# Reading a minibinder's interface with FliT

The target is the flagellar protein FliT from Laribacter, or possibly one domain of it: MVQSPSENLLSLRFKEFENSLLLLEIAAESEDWERFYSLLMSFCAMEQALTESEGPTLVGGTERLHFLVMVERFSRLMEVVERQREEMAKELAEIENRGRQVARLNRAYGS

The starting binder is an 83-residue minibinder: RRRRRFRRFRRRRGGGDDREEEREFEEEIREFDRLIRRSDIIKDELDAYVAAFRASGGDDDRLIWVIFRLMIEYAAVAAELFL

Modelled complex:
């Protein structure tokens, strides 16, 4: 099977995207959050490469289906991020509540 | 597990400059909330473009690049939430 030049560029981007997804999925499965968010930083660096590589593309039905599967995988990873955000929000509420309780006690009993 | 954004506020013990720490903490809460709202907006746009791409039968190649850019933008905001 012979690839055209324009399909090579899109195929390269799909491979980079898929590699990033795989690494993110492994880090999330391992609960290695330091690595997970470092990999998210690397993922967003692709924006510069994407801008420089923009051009006309033609995709086949198989590549379109593959792209949609990768988008679904990305969405599942972002659900992981959303759960982490919820844990951070609970931690914030606990810190804030403790601060109010300390201030209230200081006014009642402090000097 | 380590969470960087709020680590310095977990050890608050009270002291001479508590008002400055409270202002810094409240600023971090506002920044956290802003990033949450931004990420929600990007996710809504991403979902809309994915739906449009499916409705087109995947025939609009320009939507692939828009979707790709939105995924990158979402990742950037998500990473910033943990800095």

The site is mostly helical. The binder's third helix lies against a hydrophobic surface that includes target Phe17, Phe43, Phe67 and Phe74. Its first and second helices meet target Met88, Leu92 and Ile95, while salt bridges reach target Arg64, Arg85 and Glu91, among others.

All structures here are modeled, so every effect on binding is a prediction, not a measurement. Each mutant is built on and compared with the baseline, the best design so far.

## 1. Phe82Leu

Binder Phe82, at the end of helix 3, rests against target Tyr37, Gln84 and Met88. Phe82Leu appears to have no real effect on predicted binding, and the baseline stands. Leucine contacts target Phe36 and Gln84, suggesting that an aromatic ring is not essential here.

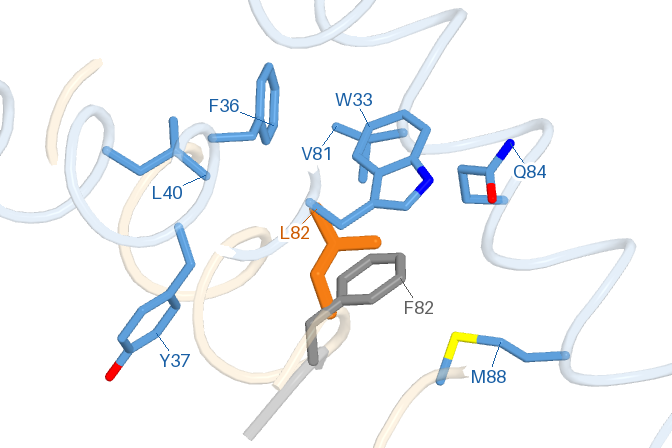
Phe82Leu, with the old side chain in gray, the new one in orange, and target residues including Phe36, Tyr37 and Gln84 in blue. Here and below, any dashes link polar atoms that lie close in one sampled model; the discussion ignores those that don't recur across predictions.

## 2. Arg1Val

Arg1, in the binder's opening loop, grazes target Glu31 and Trp33. The Arg1Val change does not appreciably alter predicted affinity and is not kept. Valine only brushes target Gln84, so neither side chain seems to contribute much.

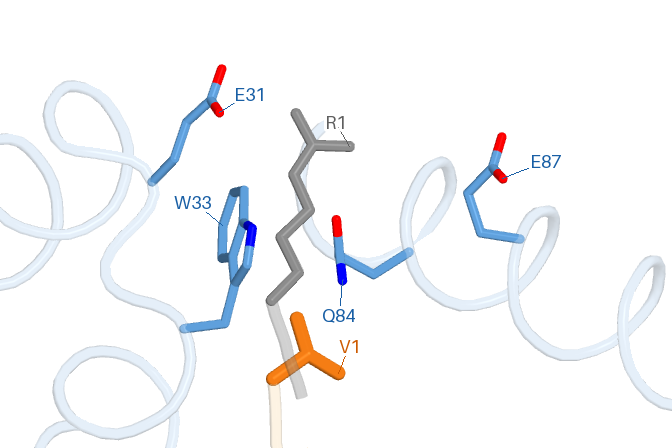
Arg1Val, with target Glu31, Trp33 and Gln84.

## 3. Arg12Lys

Binder Arg12 sits in a loop without lasting target contact. If we introduce Arg12Lys, we can expect steady binding, so the baseline stays. Lysine keeps the positive charge and is equally unengaged.

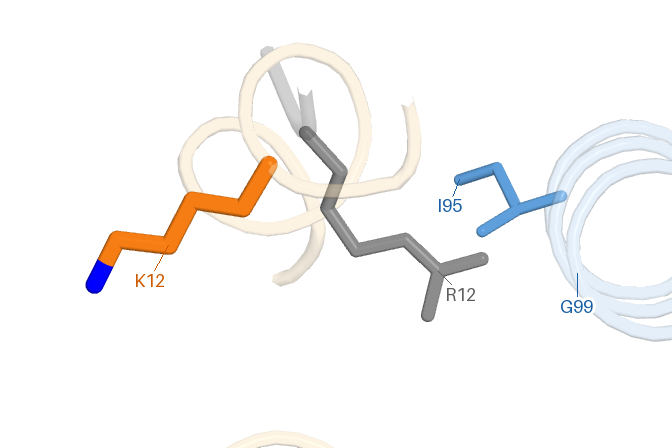
Arg12Lys, with target Ile95 and Gly99.

## 4. Asp59Glu

Binder Asp59, in the loop before helix 3, forms a salt bridge with target Arg64. Introduced into the binder, Asp59Glu gives a computed affinity that is conserved, and it is set aside. Glutamate makes the same bridge, which apparently tolerates the longer side chain.

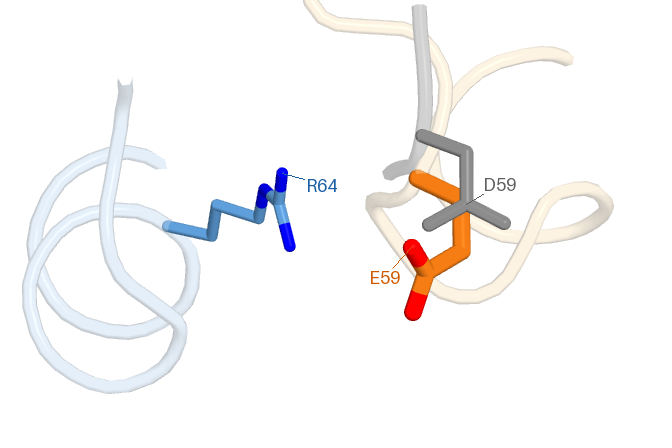
Asp59Glu, with target Arg64.

## 5. Leu81Met

Binder Leu81, late in helix 3, lies against target Arg85. The Leu81Met mutant is a keeper: it is predicted to bind better and becomes the baseline.

Methionine still touches target Arg85, and its flexible, unbranched chain may fit better along the arginine's hydrocarbon stem. Elsewhere, binder Phe32 gains contact with that arginine and binder Ala75 with target Phe36, while hydrogen bonds from binder Ser39 and Gly58 disappear. The benefit may therefore be spread across the interface.

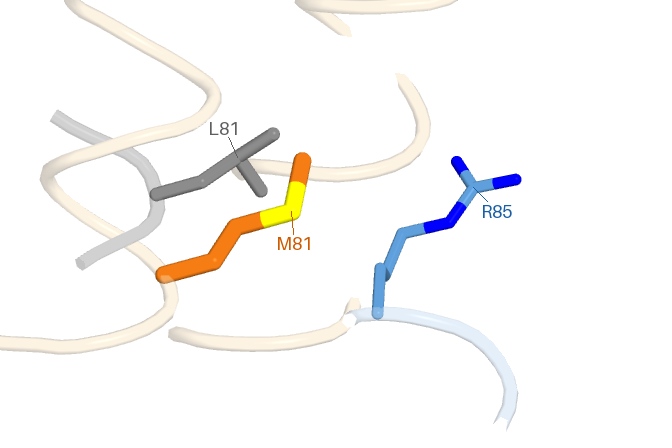
Leu81Met, with target Arg85.

## 6. Phe82Ala

In the new baseline, binder Phe82 nestles among target Trp33, Gln84, Arg85 and Met88. Phe82Ala appears to impair modeled binding and is dropped. Alanine reaches only target Trp33, and the binder shifts. Since leucine is tolerated in the starting design, this position probably needs hydrophobic bulk more than a ring.

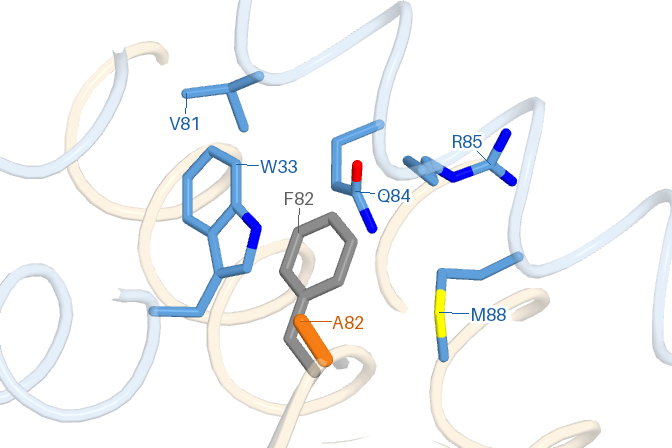
Phe82Ala, with target Trp33, Gln84, Arg85 and Met88.

## 7. Arg69His + Ala76Ser + Leu83Tyr

In binder helix 3, Arg69 has no stable partner and Ala76 touches target Tyr37. The binder's terminal Leu83 meets target Trp33, Glu34 and Tyr37. Together, these changes leave predicted affinity essentially unaltered, and none is kept.

His69 hydrogen-bonds to target Glu47, Ser76 skims target Cys44, and Tyr83 retains only target Tyr37. Gains and losses may cancel, or each may be minor.

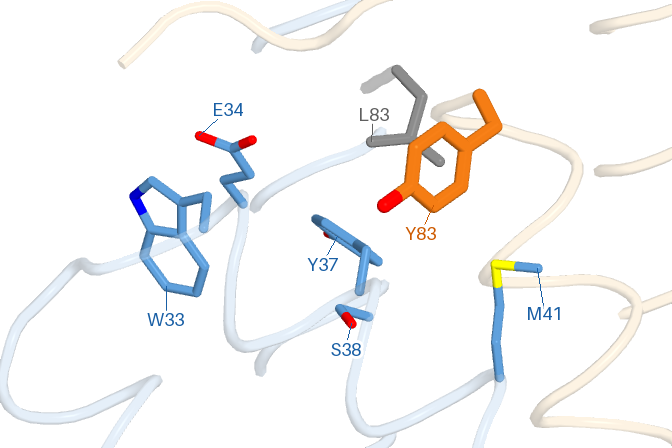
Leu83Tyr, with target Trp33, Glu34 and Tyr37.

## 8. Arg1Met

In this baseline, binder Arg1 forms a salt bridge with target Asp32. If we introduce Arg1Met, the prediction is steady binding, and the baseline holds. Methionine finds no lasting partner, so the bridge seems dispensable, as ion pairs at flexible chain ends often are.

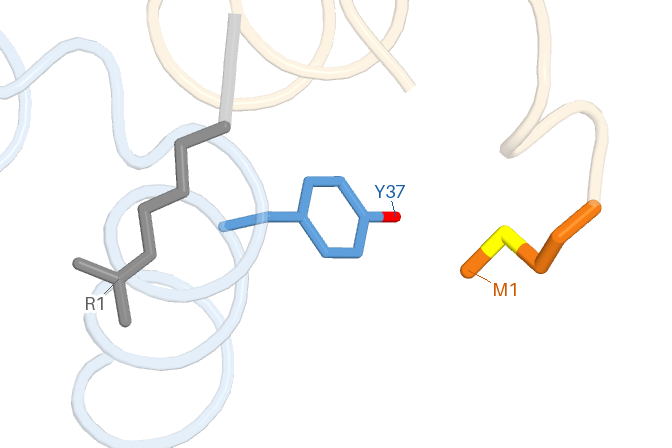
Arg1Met, with target Tyr37 and the old binder overlaid on the new pose.

## 9. Arg3Tyr + Asp40Ser + Phe68Val

Binder loop residue Arg3 pairs with target Glu91, and Asp40 in helix 2 grazes target Arg85. Binder Phe68, in helix 3, sits against target Phe14, Phe17 and Phe67. Introduced together, the changes give a predicted affinity that is compromised, and they are discarded.

The binder shifts: Tyr3 meets target Gln84 and Met88, Ser40 disengages, and Val68 keeps only target Phe67. Removing a large ring from an aromatic cluster is a plausible cause, but we cannot separate it from the other changes.

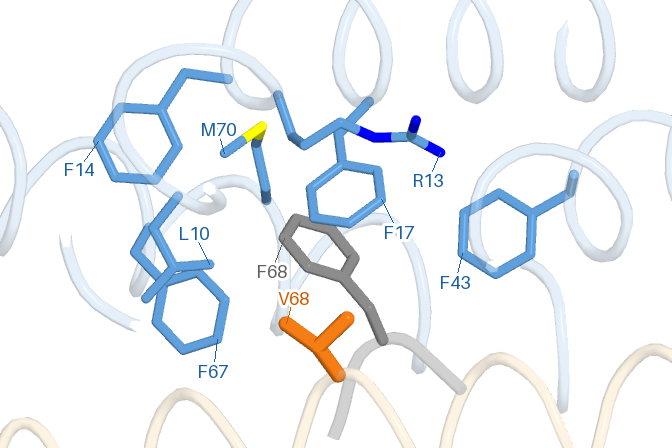
Phe68Val, with target Phe14, Phe17 and Phe67.

## 10. Arg2Tyr

Arg2, in the binder's opening loop, lightly touches target Glu31. The Arg2Tyr mutant brings no predicted gain or loss and is not adopted. Tyrosine makes no persistent contact, again suggesting that this end of the chain matters little.

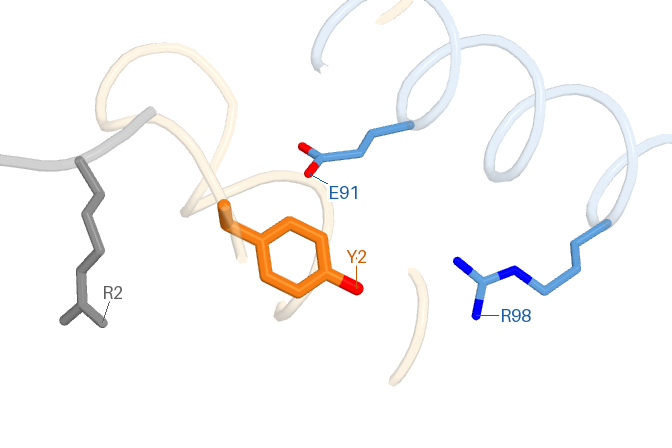
Arg2Tyr, with target Glu91 and Arg98 and the old binder overlaid on the new pose.

## 11. Arg4Ala + Glu80Lys + Phe82Met

Binder loop residue Arg4 forms a salt bridge with target Glu34. In binder helix 3, Glu80 is unengaged, while Phe82 contacts target Trp33, Gln84, Arg85 and Met88. The combination appears to impair predicted binding severely and is rejected.

Ala4 loses the bridge, Lys80 leans on target Tyr37, and Met82 keeps the phenylalanine's partners. Binder Phe32 also leaves target Arg85. These contacts do not readily explain so large a loss.

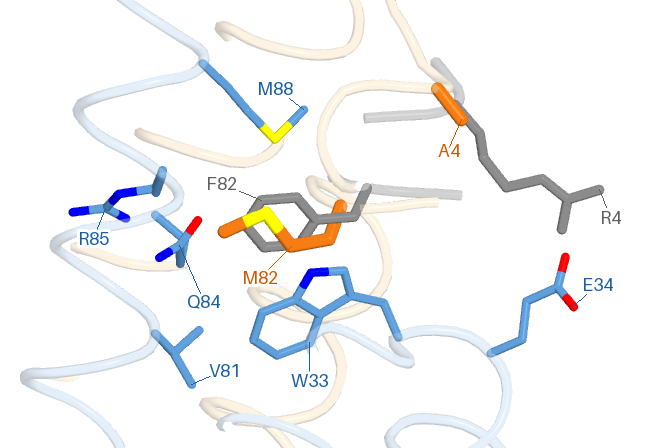
Phe82Met and Arg4Ala, with target Trp33, Glu34, Gln84 and Met88.

## 12. Lys43Gln + Ile64Leu + Ala79Leu

Binder Lys43, in helix 2, lacks a regular partner. In binder helix 3, Ile64 touches target Phe14, Val59 and Phe67, and Ala79 touches target Phe36 and Tyr37. These changes sharply decrease computed affinity and are dropped.

Gln43 hydrogen-bonds to target Glu79, Leu64 meets target Pro56 and Phe67, and Leu79 meets target Tyr37, Leu40 and Met41. The binder moves, and its helix 2 loses contacts with target Met88, Leu92 and Ile95. Extra bulk at 79 or a different shape at 64 may displace it, though neither is tested alone.

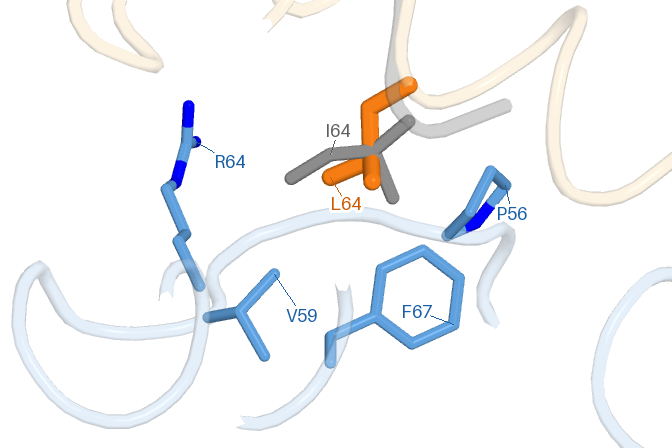
Ile64Leu, with target Pro56, Val59 and Phe67 and the old binder overlaid on the new pose.

## 13. Arg4Ala

Binder Arg4, the salt-bridge partner of target Glu34, now changes alone. If we introduce Arg4Ala, we can expect steady binding, so the baseline remains. Alanine gives up the bridge at no evident cost. The loss in mutant 11 therefore probably involves Glu80Lys, Phe82Met or an interaction among the changes.

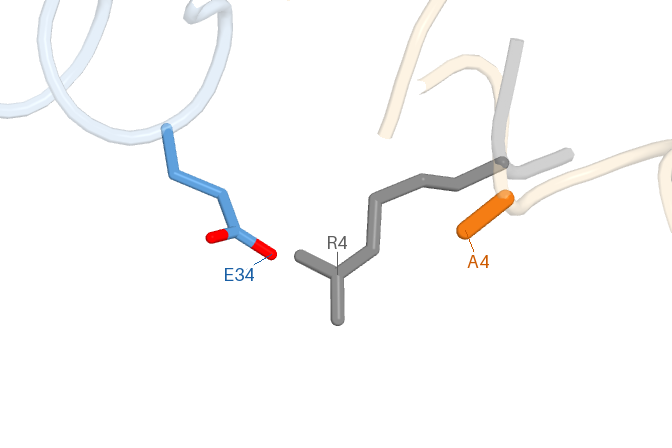
Arg4Ala, with target Glu34.

## 14. Arg69His

Binder Arg69 has no consistent target contact in the baseline. Introduced alone, Arg69His gives a modeled affinity that is conserved, and it is not retained. Histidine just brushes target Glu47. The binder shifts and trades contacts elsewhere, apparently with little net effect.

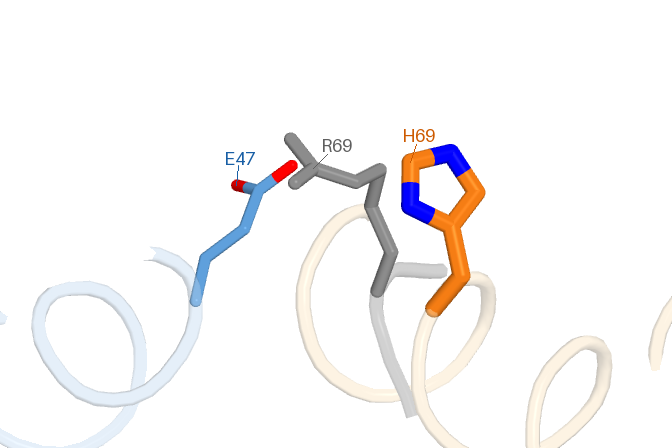
Arg69His, with target Glu47.

## 15. Ile29Leu

Binder Ile29, in helix 2, rests on target Leu92 and Glu96. The Ile29Leu mutant shows no predicted gain or loss, leaving the baseline in place. Leucine keeps the hydrophobic contact with target Leu92, which may be all this position needs.

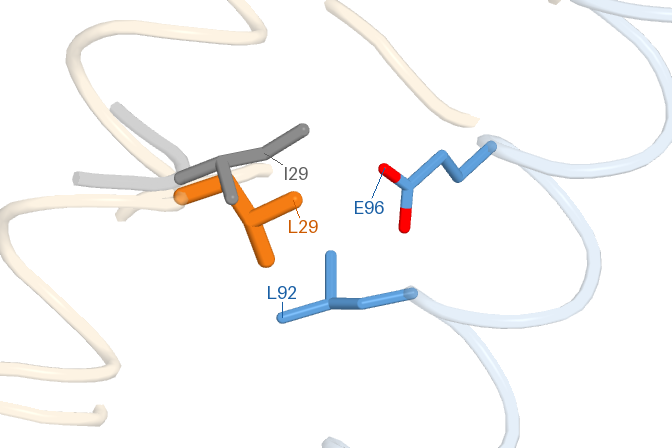
Ile29Leu, with target Leu92 and Glu96.

## 16. Met71Ile

Binder Met71, midway along helix 3, reaches target Phe17, Val71 and Phe74. Met71Ile appears to impair computed binding greatly and is discarded.

Isoleucine keeps target Phe17 and Phe74 but exchanges target Val71 for Phe43. Binder Val50 also loses target Val71. Isoleucine branches next to the backbone, so it probably cannot fill the space as the longer, flexible methionine does.

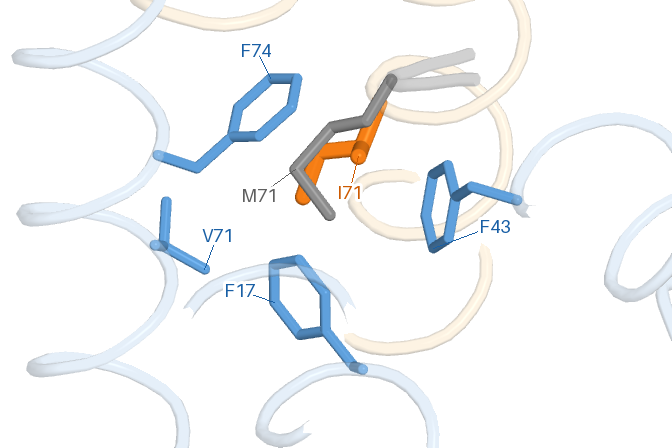
Met71Ile, with target Phe17, Phe43, Val71 and Phe74.

## 17. Phe9Val + Asp33His + Phe53Arg

Binder Phe9 in helix 1 and Asp33 in helix 2 have no firm target contacts in the baseline. Binder Phe53, also in helix 2, lies against target Arg64, Phe67 and Leu68. Together, the changes increase predicted affinity, and this mutant becomes the baseline.

His33 now rests on target Leu92 and Glu96 and hydrogen-bonds to the latter, while Val9 and Arg53 stay unengaged. The binder resettles, bringing its Phe6 onto target Ile95 and its Ile36 onto target Ala89. Replacing a negative charge with a hydrogen-bond donor near a glutamate could help, but no change can be credited individually.

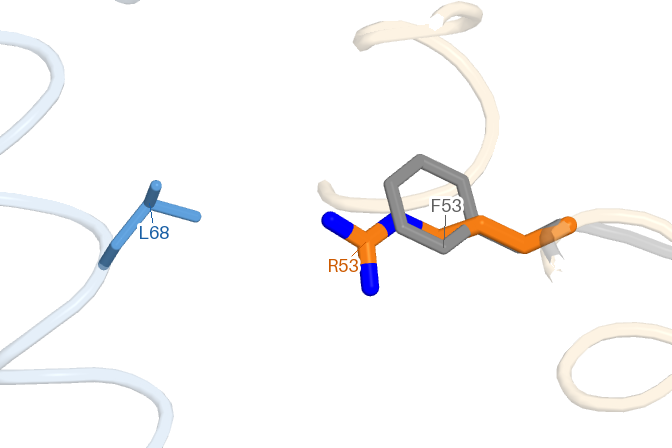
Phe53Arg, with target Leu68 and the old binder overlaid on the new pose.

## 18. Ile72Arg

Binder Ile72, in helix 3, fits against target Phe43, Cys44, Glu47 and Phe74. If we introduce Ile72Arg, the prediction is looser binding, so isoleucine stays.

Arginine keeps target Cys44 and forms a salt bridge with target Glu47, but abandons the aromatic rings. Binder Phe68 also loses target Phe17. The new ion pair seemingly fails to repay the lost hydrophobic packing.

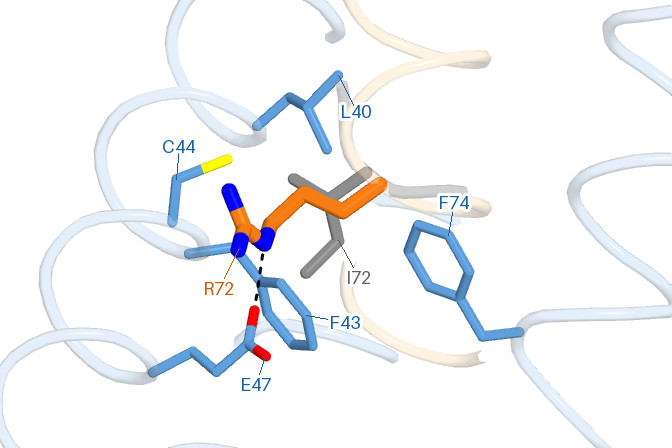
Ile72Arg, with target Phe43, Cys44, Glu47 and Phe74.

## What FliT wants from a binder

The best design is mutant 17, which carries Phe9Val + Asp33His + Phe53Arg + Leu81Met and is predicted to bind far better than the starting binder.

Its sequence is: RRRRRFRRVRRRRGGGDDREEEREFEEEIREFHRLIRRSDIIKDELDAYVAARRASGGDDDRLIWVIFRLMIEYAAVAAEMFL

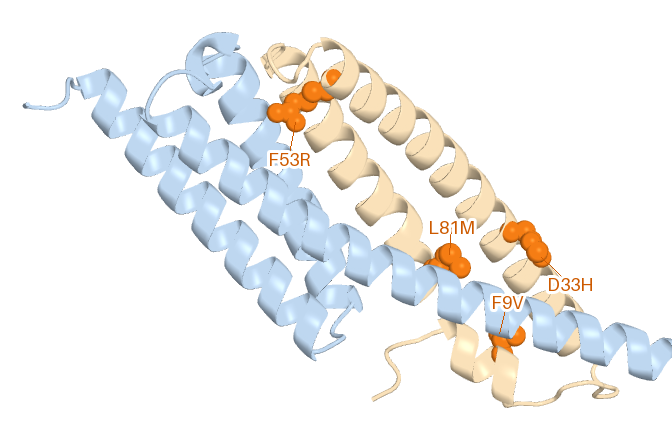
The final complex, with the target in pale blue, the binder in pale orange, and side chains that differ from the start as orange spheres.

The predictions favor a closely fitted hydrophobic face on binder helix 3, where Ile64, Trp65, Phe68, Met71 and Ile72 cover target Phe17, Phe43, Phe67 and Phe74. Single changes support flexible methionine over isoleucine at binder position 71, and nonpolar isoleucine over arginine at 72. Near target Arg85 and Met88, they favor methionine at binder position 81 and a bulky hydrophobic residue at 82.

On binder helix 2, the favored design places Phe25, Ile29 and Phe32 along target Ile95, Leu92 and Met88. Polar contacts flank them, with binder Ser39 and Asp40 meeting target Arg85 and binder His33 meeting target Glu96. The histidine is supported only in combination with Val9 and Arg53.

The predictions argue against trimming binder position 82 to alanine, branching near the backbone at 71, or trading packing for charge at 72. Shrinking 68, enlarging 79 and reversing the charge at 80 also deserve caution, although each appears only alongside other changes. Single changes in the binder's loops make little predicted difference, so the fit of the helical faces comes first.